GDP-mannose pyrophosphatase from Bacteroidota was the target of a 64-residue minibinder. The site combined strands, loops and short helical stretches, with a hydrophobic patch bordered by threonines and charged side chains.

Target sequence: MPTILQEKIVFNNKLVLEEAQIQDDQHKEYTRLRVKRQDASAVLLFNITTHKIILTKQFRYPVADQIKEDLLEILAGKVDEGENPLDAAVREAEEETGYRIKKENIRFLLTCFASPGYSSERFHLYFADVTSTDQKSKGGGLATEHESIELVELELNEFKAMIRDGRIQDAKTILAGLYAFVQ

Starting binder sequence: MLSDAETDELRDYLKARMAEKGVSPDDSARVRWRLLQDPEFRRLSFDQQREVLDLAVEEYAAAQ

The predicted pose of the binder on its target:
Amino acid sequence: MPTILQEKIVFNNKLVLEEAQIQDDQHKEYTRLRVKRQDASAVLLFNITTHKIILTKQFRYPVADQIKEDLLEILAGKVDEGENPLDAAVREAEEETGYRIKKENIRFLLTCFASPGYSSERFHLYFADVTSTDQKSKGGGLATEHESIELVELELNEFKAMIRDGRIQDAKTILAGLYAFVQ
Amino acid sequence: MLSDAETDELRDYLKARMAEKGVSPDDSARVRWRLLQDPEFRRLSFDQQREVLDLAVEEYAAAQ
């Protein structure tokens, strides 16, 4: 089992990049890099009154030159220190969409690493159902975050079709959609 | 096993029947969602599911 000998931060500007010195079982040494990230919670939000999935659409610089339109994604946000992932999912959904989620109407789907080849980021994925009157505000996220997040609503069958034909390309969104609607 | 098209038909059927009885869209959606999540309901044939939906509509309306 390889041993981590030393870790240091080699870049810290909006992202924390770490370098580790590692020793293998044969005592050979090598380095690895990690983008250190908090866990995130994500929720596939379904309005059962309108039969529509609620998604976000936002600019994603890292992939912007590989796509024609901003990615469609389920609601997601960081899990704050000391916060459990379920509470983070409910809080983020209300902040972004204005929908209040009742605890009996949200369920855990699964946990996964986003890109373990270079990032510590882990997703905690949930499914939640709401009715139209559960929307208590317009949502819209935090204005001070300099984010342009658009809400997009899709009919459930169109959402499923977009996963099947590849028009949805965000991993956590595909995974949640397949898991929630494929039994 | 129901296809996506059959599931959509059941949803639209219940929605119309609940609307005929004056049930709000949100209340109708909650009744519908609860039934569609019930494993016993999901094992029924399409025709049996329609019969159960008709009964659920009458029971809900009578309770109002």

The binder's first helix lay by target His51, Asn157 and Lys160, while its second crossed the patch formed by target Phe46, Ile48 and Phe127. All structures and effects described here were predicted by modelling, and none was measured. Every mutation was made in the binder and judged against the parent sequence, the best design up to that point.

## Mutant 1: Pro25Gly and Asp26Asn

Pro25 grazed target Thr49, and Asp26 hydrogen-bonded to target Thr49, Thr131, Thr133 and nearby backbone. Predicted affinity fell, and no reliable binding mode emerged. Asparagine lacks the charge that probably strengthened those bonds, though glycine may also have loosened the helix.

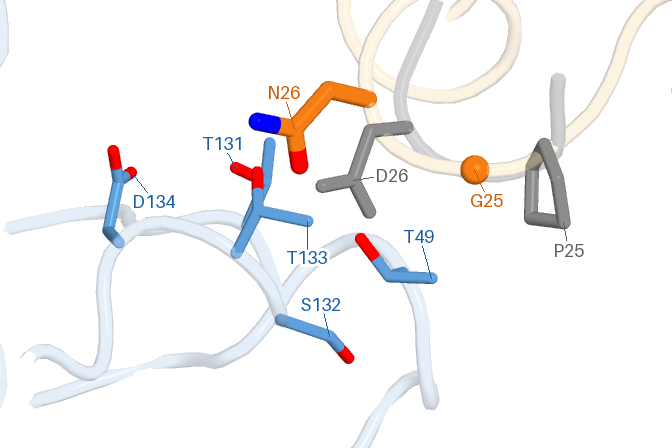
Asp26Asn and Pro25Gly overlaid on the parent pose near target Thr49 and Thr131 to Asp134, with old side chains gray, new ones orange and target residues blue. Dashes in these pictures mark polar contacts in a single prediction; some don't hold up in repeat predictions, and the text doesn't count them.

## Mutant 2: Thr7Glu and Pro25Asn

Thr7 had no lasting contact with the target, and Pro25 only brushed target Thr49. The pair was predicted to stabilize the complex and was carried forward. Asn25 packed against Thr49, Glu7 stayed clear, and binder Arg32 lost its hydrogen bond to the target's Ile48 backbone. Either mutation could have supplied the gain.

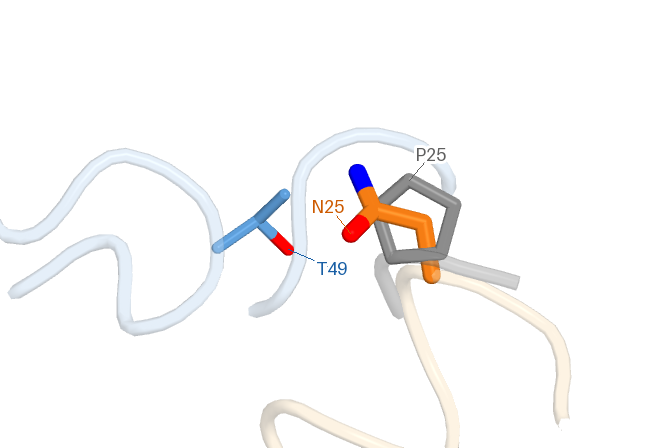
Pro25Asn beside target Thr49.

## Mutant 3: Asp4Asn and Arg30Asn

Both original residues formed salt bridges, Asp4 with target Lys160 and Arg30 with target Asp129 and Asp134. Predicted affinity fell sharply. The mutant could not be placed with confidence, plausibly because neutral amides could not replace either charge pairing.

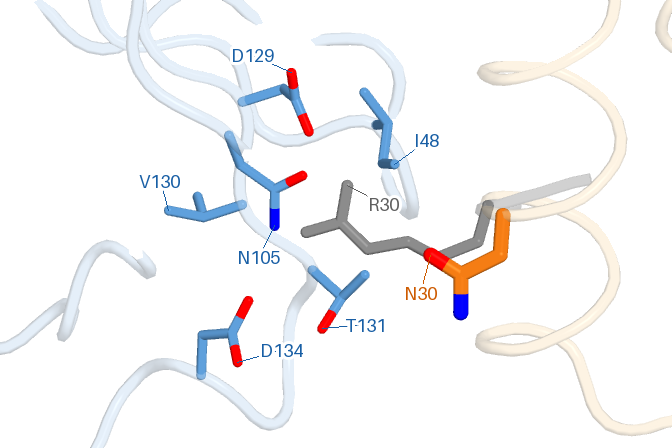
Arg30Asn overlaid on the parent pose near target Ile48, Asp129, Thr131 and Asp134.

## Mutant 4: Asp4His

Besides pairing with target Lys160, Asp4 rested against target Asn157. Histidine here was predicted to destabilize the complex. It barely reached either residue, and the missing negative charge opposite the lysine was the likely cause.

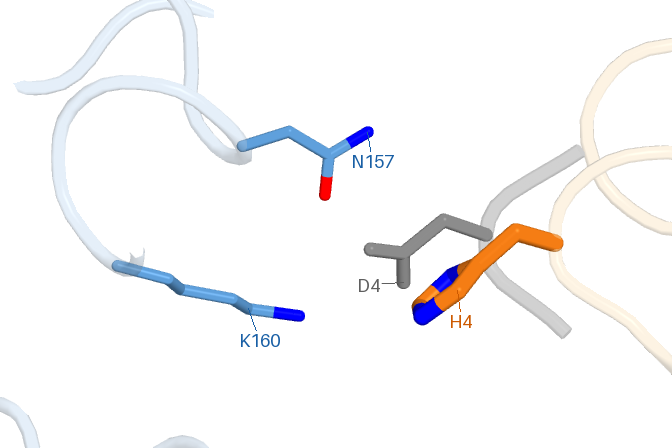
Asp4His with target Asn157 and Lys160.

## Mutant 5: Ala29Glu and Arg32Gln

Ala29 sat against target Ile48 and Thr49, which Arg32 only skimmed. A large drop in predicted affinity followed, leaving the binder's position uncertain. A longer, charged side chain probably fitted poorly against Ile48, although the effect of Gln32 was not separated.

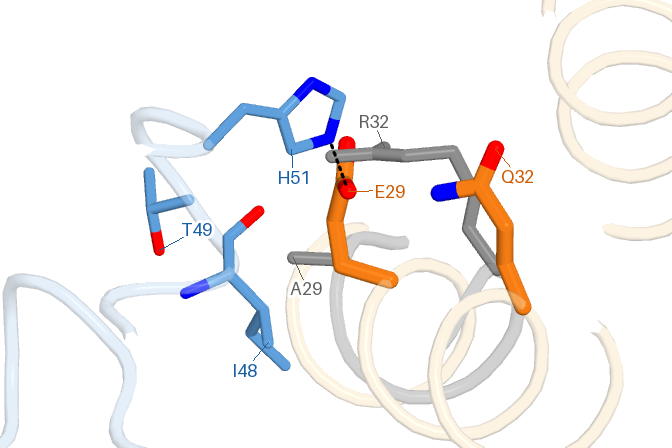
Ala29Glu and Arg32Gln near target Ile48, Thr49 and His51.

## Mutant 6: Arg11Leu and Arg30Asp

Arg11 packed on and hydrogen-bonded to target His51, while Arg30 lay over target Ile48 and Thr131 and paired with Asp129 and Asp134. The mutations were predicted to destabilize the complex severely, and no dependable pose remained. Asp30 would probably have repelled the target's aspartates, and Leu11 could not have kept the hydrogen bond.

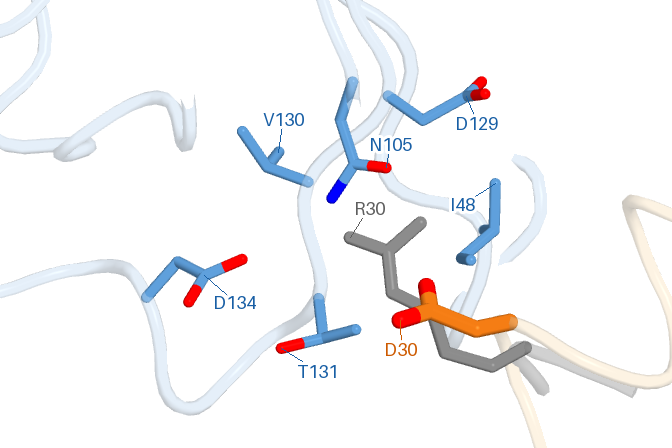
Arg30Asp near target Ile48, Asp129, Thr131 and Asp134.

## Mutant 7: Asp26Asn

In this parent, Asp26 hydrogen-bonded to target Thr49 and to both the side chain and backbone of Thr133. Predicted affinity fell steeply, with no trustworthy docking. Since asparagine is almost the same size, the result suggested that these hydroxyl and backbone groups favored a charged acceptor.

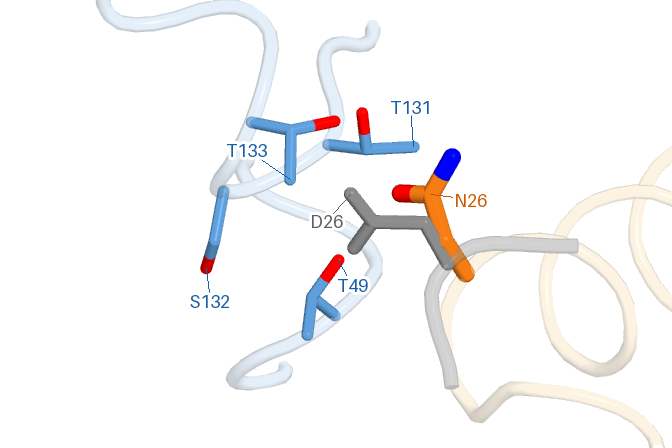
Asp26Asn overlaid on the parent pose near target Thr49, Thr131, Ser132 and Thr133.

## Mutant 8: Asp12Lys

Asp12, in the first helix, made no persistent contact with the target. Predicted affinity rose, and the mutant became the parent sequence. Lys12 also stayed out of contact, while binder Asp8 now lay near the like-charged target Glu155 and binder Trp33 lost its packing on target Asp129. These changes did not explain the gain, though a better overall charge balance may have contributed.

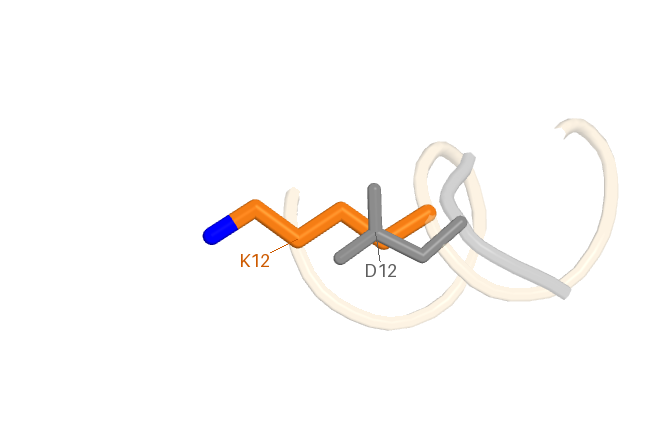
Asp12Lys, with no target residue close enough to be drawn.

## Mutant 9: Asp4Ser

Asp4 still packed on target Asn157 and formed its salt bridge with Lys160. With serine, predicted affinity declined. Ser4 hardly touched either partner, although binder Trp33 regained its packing on target Asp129 and binder Asp8 drew away from target Glu155. As with histidine, the lost salt bridge seemed decisive.

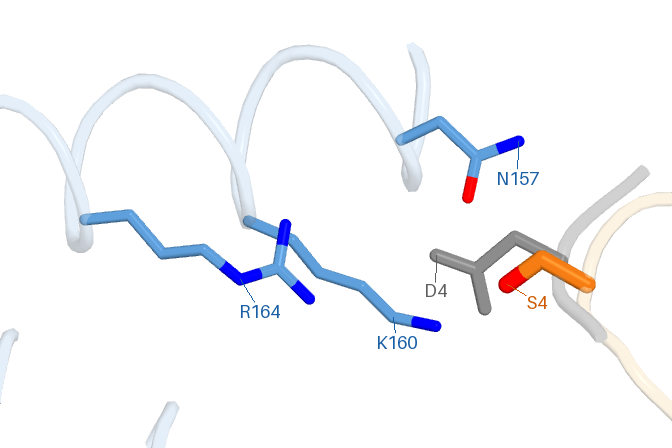
Asp4Ser with target Asn157, Lys160 and Arg164.

## Mutant 10: Arg30Ala

Arg30 packed among target Ile48, Asn105, Asp129 and Thr131, hydrogen-bonded to the Asp129 backbone and formed salt bridges with Asp129 and Asp134. Truncating it was predicted to destabilize the complex greatly. No convincing pose was found, suggesting that this acidic surface needed arginine's reach and positive charge.

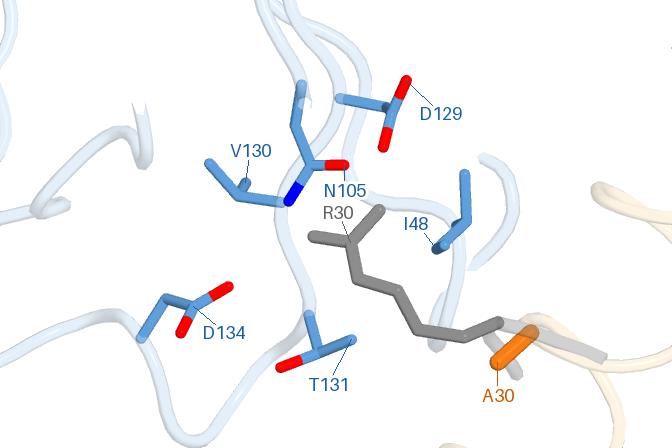
Arg30Ala overlaid on the parent pose near target Ile48, Asn105, Asp129, Thr131 and Asp134.

## Mutant 11: Trp33Leu

Trp33 covered target Phe46, Ile48 and Phe127 and donated a hydrogen bond to Asp129. Predicted affinity dropped markedly. The binder shifted, placing Leu33 against target Phe46, Phe127, Asp129 and Phe181. Binder Gln37 picked up target Arg107 and Phe127, but the Asp4 salt bridge and Arg11 hydrogen bond were lost. Leucine apparently lacked the broad ring and NH donor that held the original alignment.

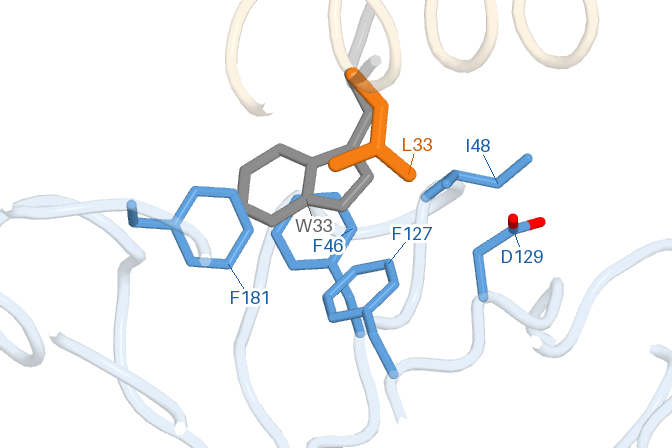
Trp33Leu, with the parent overlaid on the mutant pose, near target Phe46, Ile48, Phe127, Asp129 and Phe181.

## Mutant 12: Phe41Tyr

Phe41 lay in the third helix, without steady contact with the target. The added hydroxyl was predicted to stabilize the complex, and the mutation was kept. Tyr41 remained outside the interface, so any effect was probably indirect. Binder Asp26 engaged target Thr131 and Trp33 again packed on target Asp129, while some contacts with target Thr49 and Asn105 disappeared.

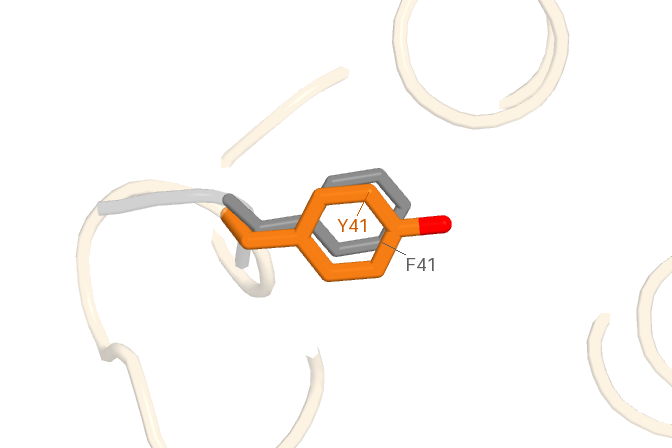
Phe41Tyr, with no target residue near enough to be shown.

## Mutant 13: Arg11Ala

Arg11 rested on target His51. Shortening it brought a large fall in predicted affinity. Ala11 no longer reached the target, and the loss came even though binder Asp8 had moved away from target Glu155. Arginine's packing, its charge or both had probably been important.

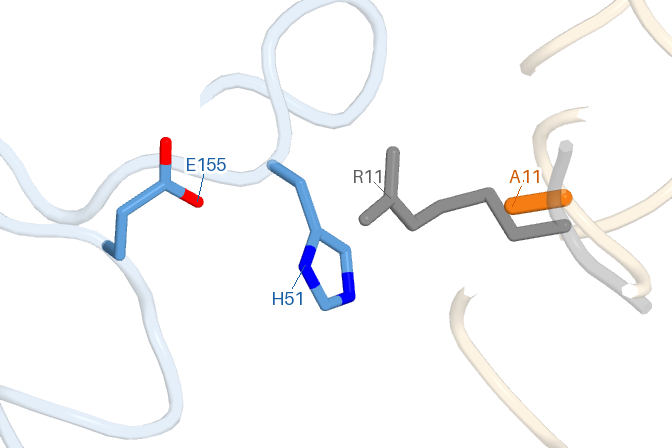
Arg11Ala with target His51 and Glu155.

## Mutant 14: Lys15Met and Arg34Lys

Neither Lys15 nor Arg34 touched the target consistently. Together the mutations raised predicted affinity, and both entered the parent sequence. Met15 lightly met target Thr49, and Lys34 made no lasting contact. So small a change at the interface could not clearly account for the gain or assign it to either residue.

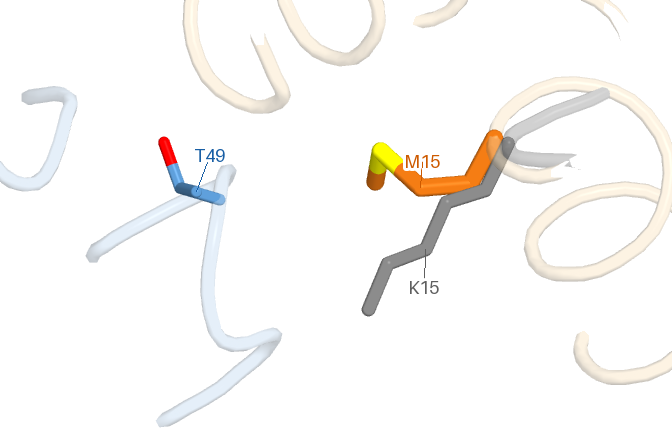
Lys15Met beside target Thr49.

## Mutant 15: Ala29Leu

Ala29 packed its methyl group against target Ile48. Leucine was predicted to be strongly destabilizing, and the binder had no well-defined placement. With both a charged and a hydrophobic replacement appearing in poorly scoring mutants, lack of room was the likeliest explanation.

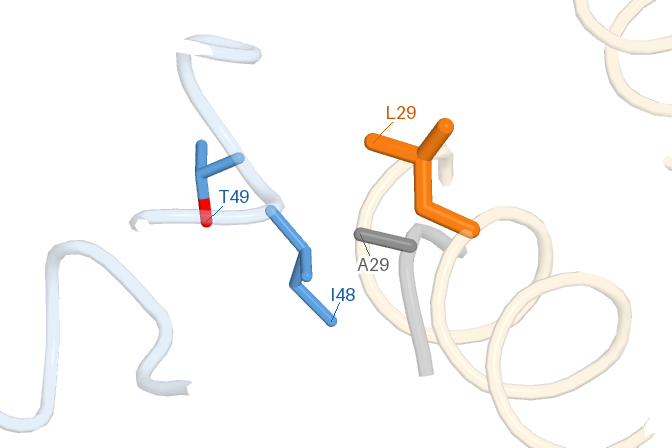
Ala29Leu near target Ile48 and Thr49.

## Mutant 16: Asn25Pro and Arg32Phe

By now Asn25 only grazed target Thr49, and Arg32 had no steady target partner. Predicted affinity increased, and both mutations were retained. The restored Pro25 likewise brushed Thr49, Phe32 stayed off the target, and binder Asp26 lost its packing on target Ser132. The contacts offered no explanation, though either mutation might have steadied the second helix.

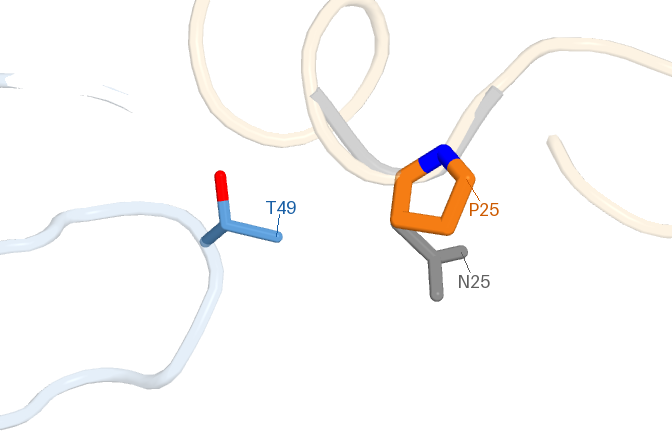
Asn25Pro beside target Thr49.

## Mutant 17: Arg11Gln

Arg11 still lay against target His51. Predicted affinity fell substantially with glutamine. Yet Gln11 kept that packing and hydrogen-bonded to both His51 and the target's Ile48 backbone, while binder Ala29 gained contact with target Thr49. The contacts thus did not explain the loss. Like alanine and leucine, glutamine lacks a positive charge, which may have mattered near target Glu155.

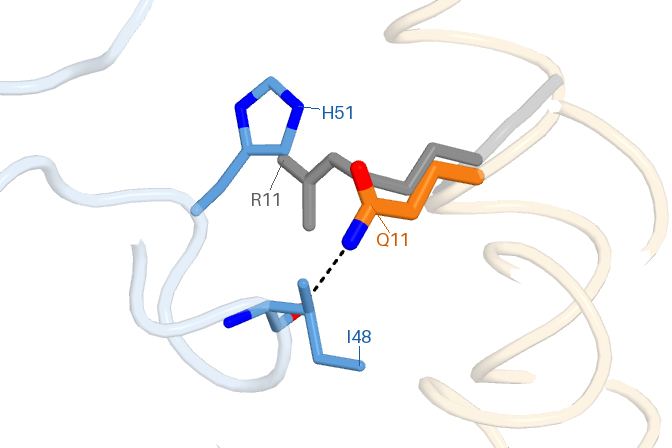
Arg11Gln with target Ile48 and His51.

## Mutant 18: Asp26Gln

Asp26 hydrogen-bonded to the side chains of target Thr49, Thr131 and Thr133 and the backbone of Ser132 and Thr133. The substitution was predicted to destabilize the complex. Gln26 packed on Thr131 and Thr133 but kept none of the hydrogen bonds, again suggesting that a neutral amide could not stand in for the carboxylate.

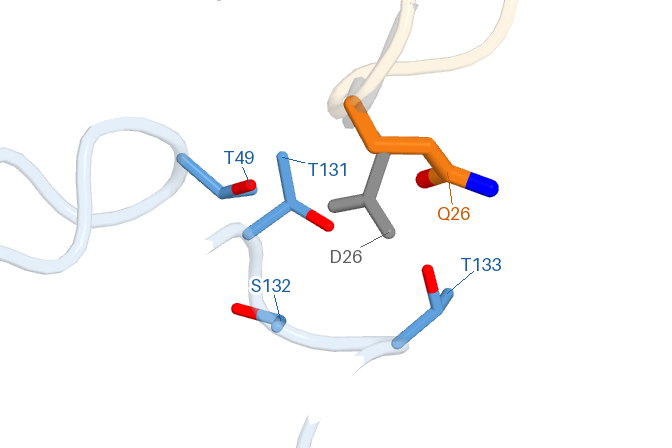
Asp26Gln with target Thr49, Thr131, Ser132 and Thr133.

## What the predictions favored

The best design was mutant 16, which had a confidently modelled interface and far higher predicted affinity than the start. It carried Thr7Glu, Asp12Lys, Lys15Met, Arg32Phe, Arg34Lys and Phe41Tyr, with position 25 returned to proline.

Final binder sequence: MLSDAEEDELRKYLMARMAEKGVSPDDSARVFWKLLQDPEYRRLSFDQQREVLDLAVEEYAAAQ

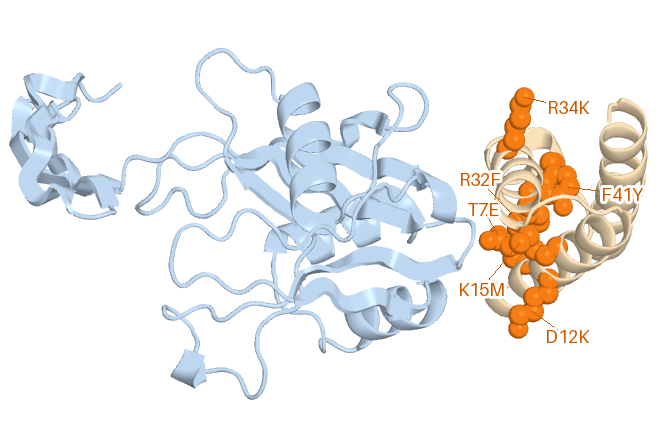
The final complex, with the target pale blue, the binder pale orange and side chains that differ from the start as orange spheres.

The gains came from positions with little or no target contact, while the predictions favored leaving the core interface intact. On the second helix, that meant a carboxylate at 26 for the target's threonines and backbone, and a small residue at 29 against target Ile48. It also meant arginine at 30 for target Asp129, and tryptophan at 33 to cover target Phe46, Ile48 and Phe127 while hydrogen-bonding to Asp129. On the first helix, the predictions favored aspartate at 4 opposite target Lys160 and arginine at 11 against target His51.

The changes to avoid were removing the charge at binder positions 4, 11, 26 or 30, enlarging position 29 and shrinking position 33. Even new hydrogen bonds, as Gln11 showed, did not ensure higher predicted affinity.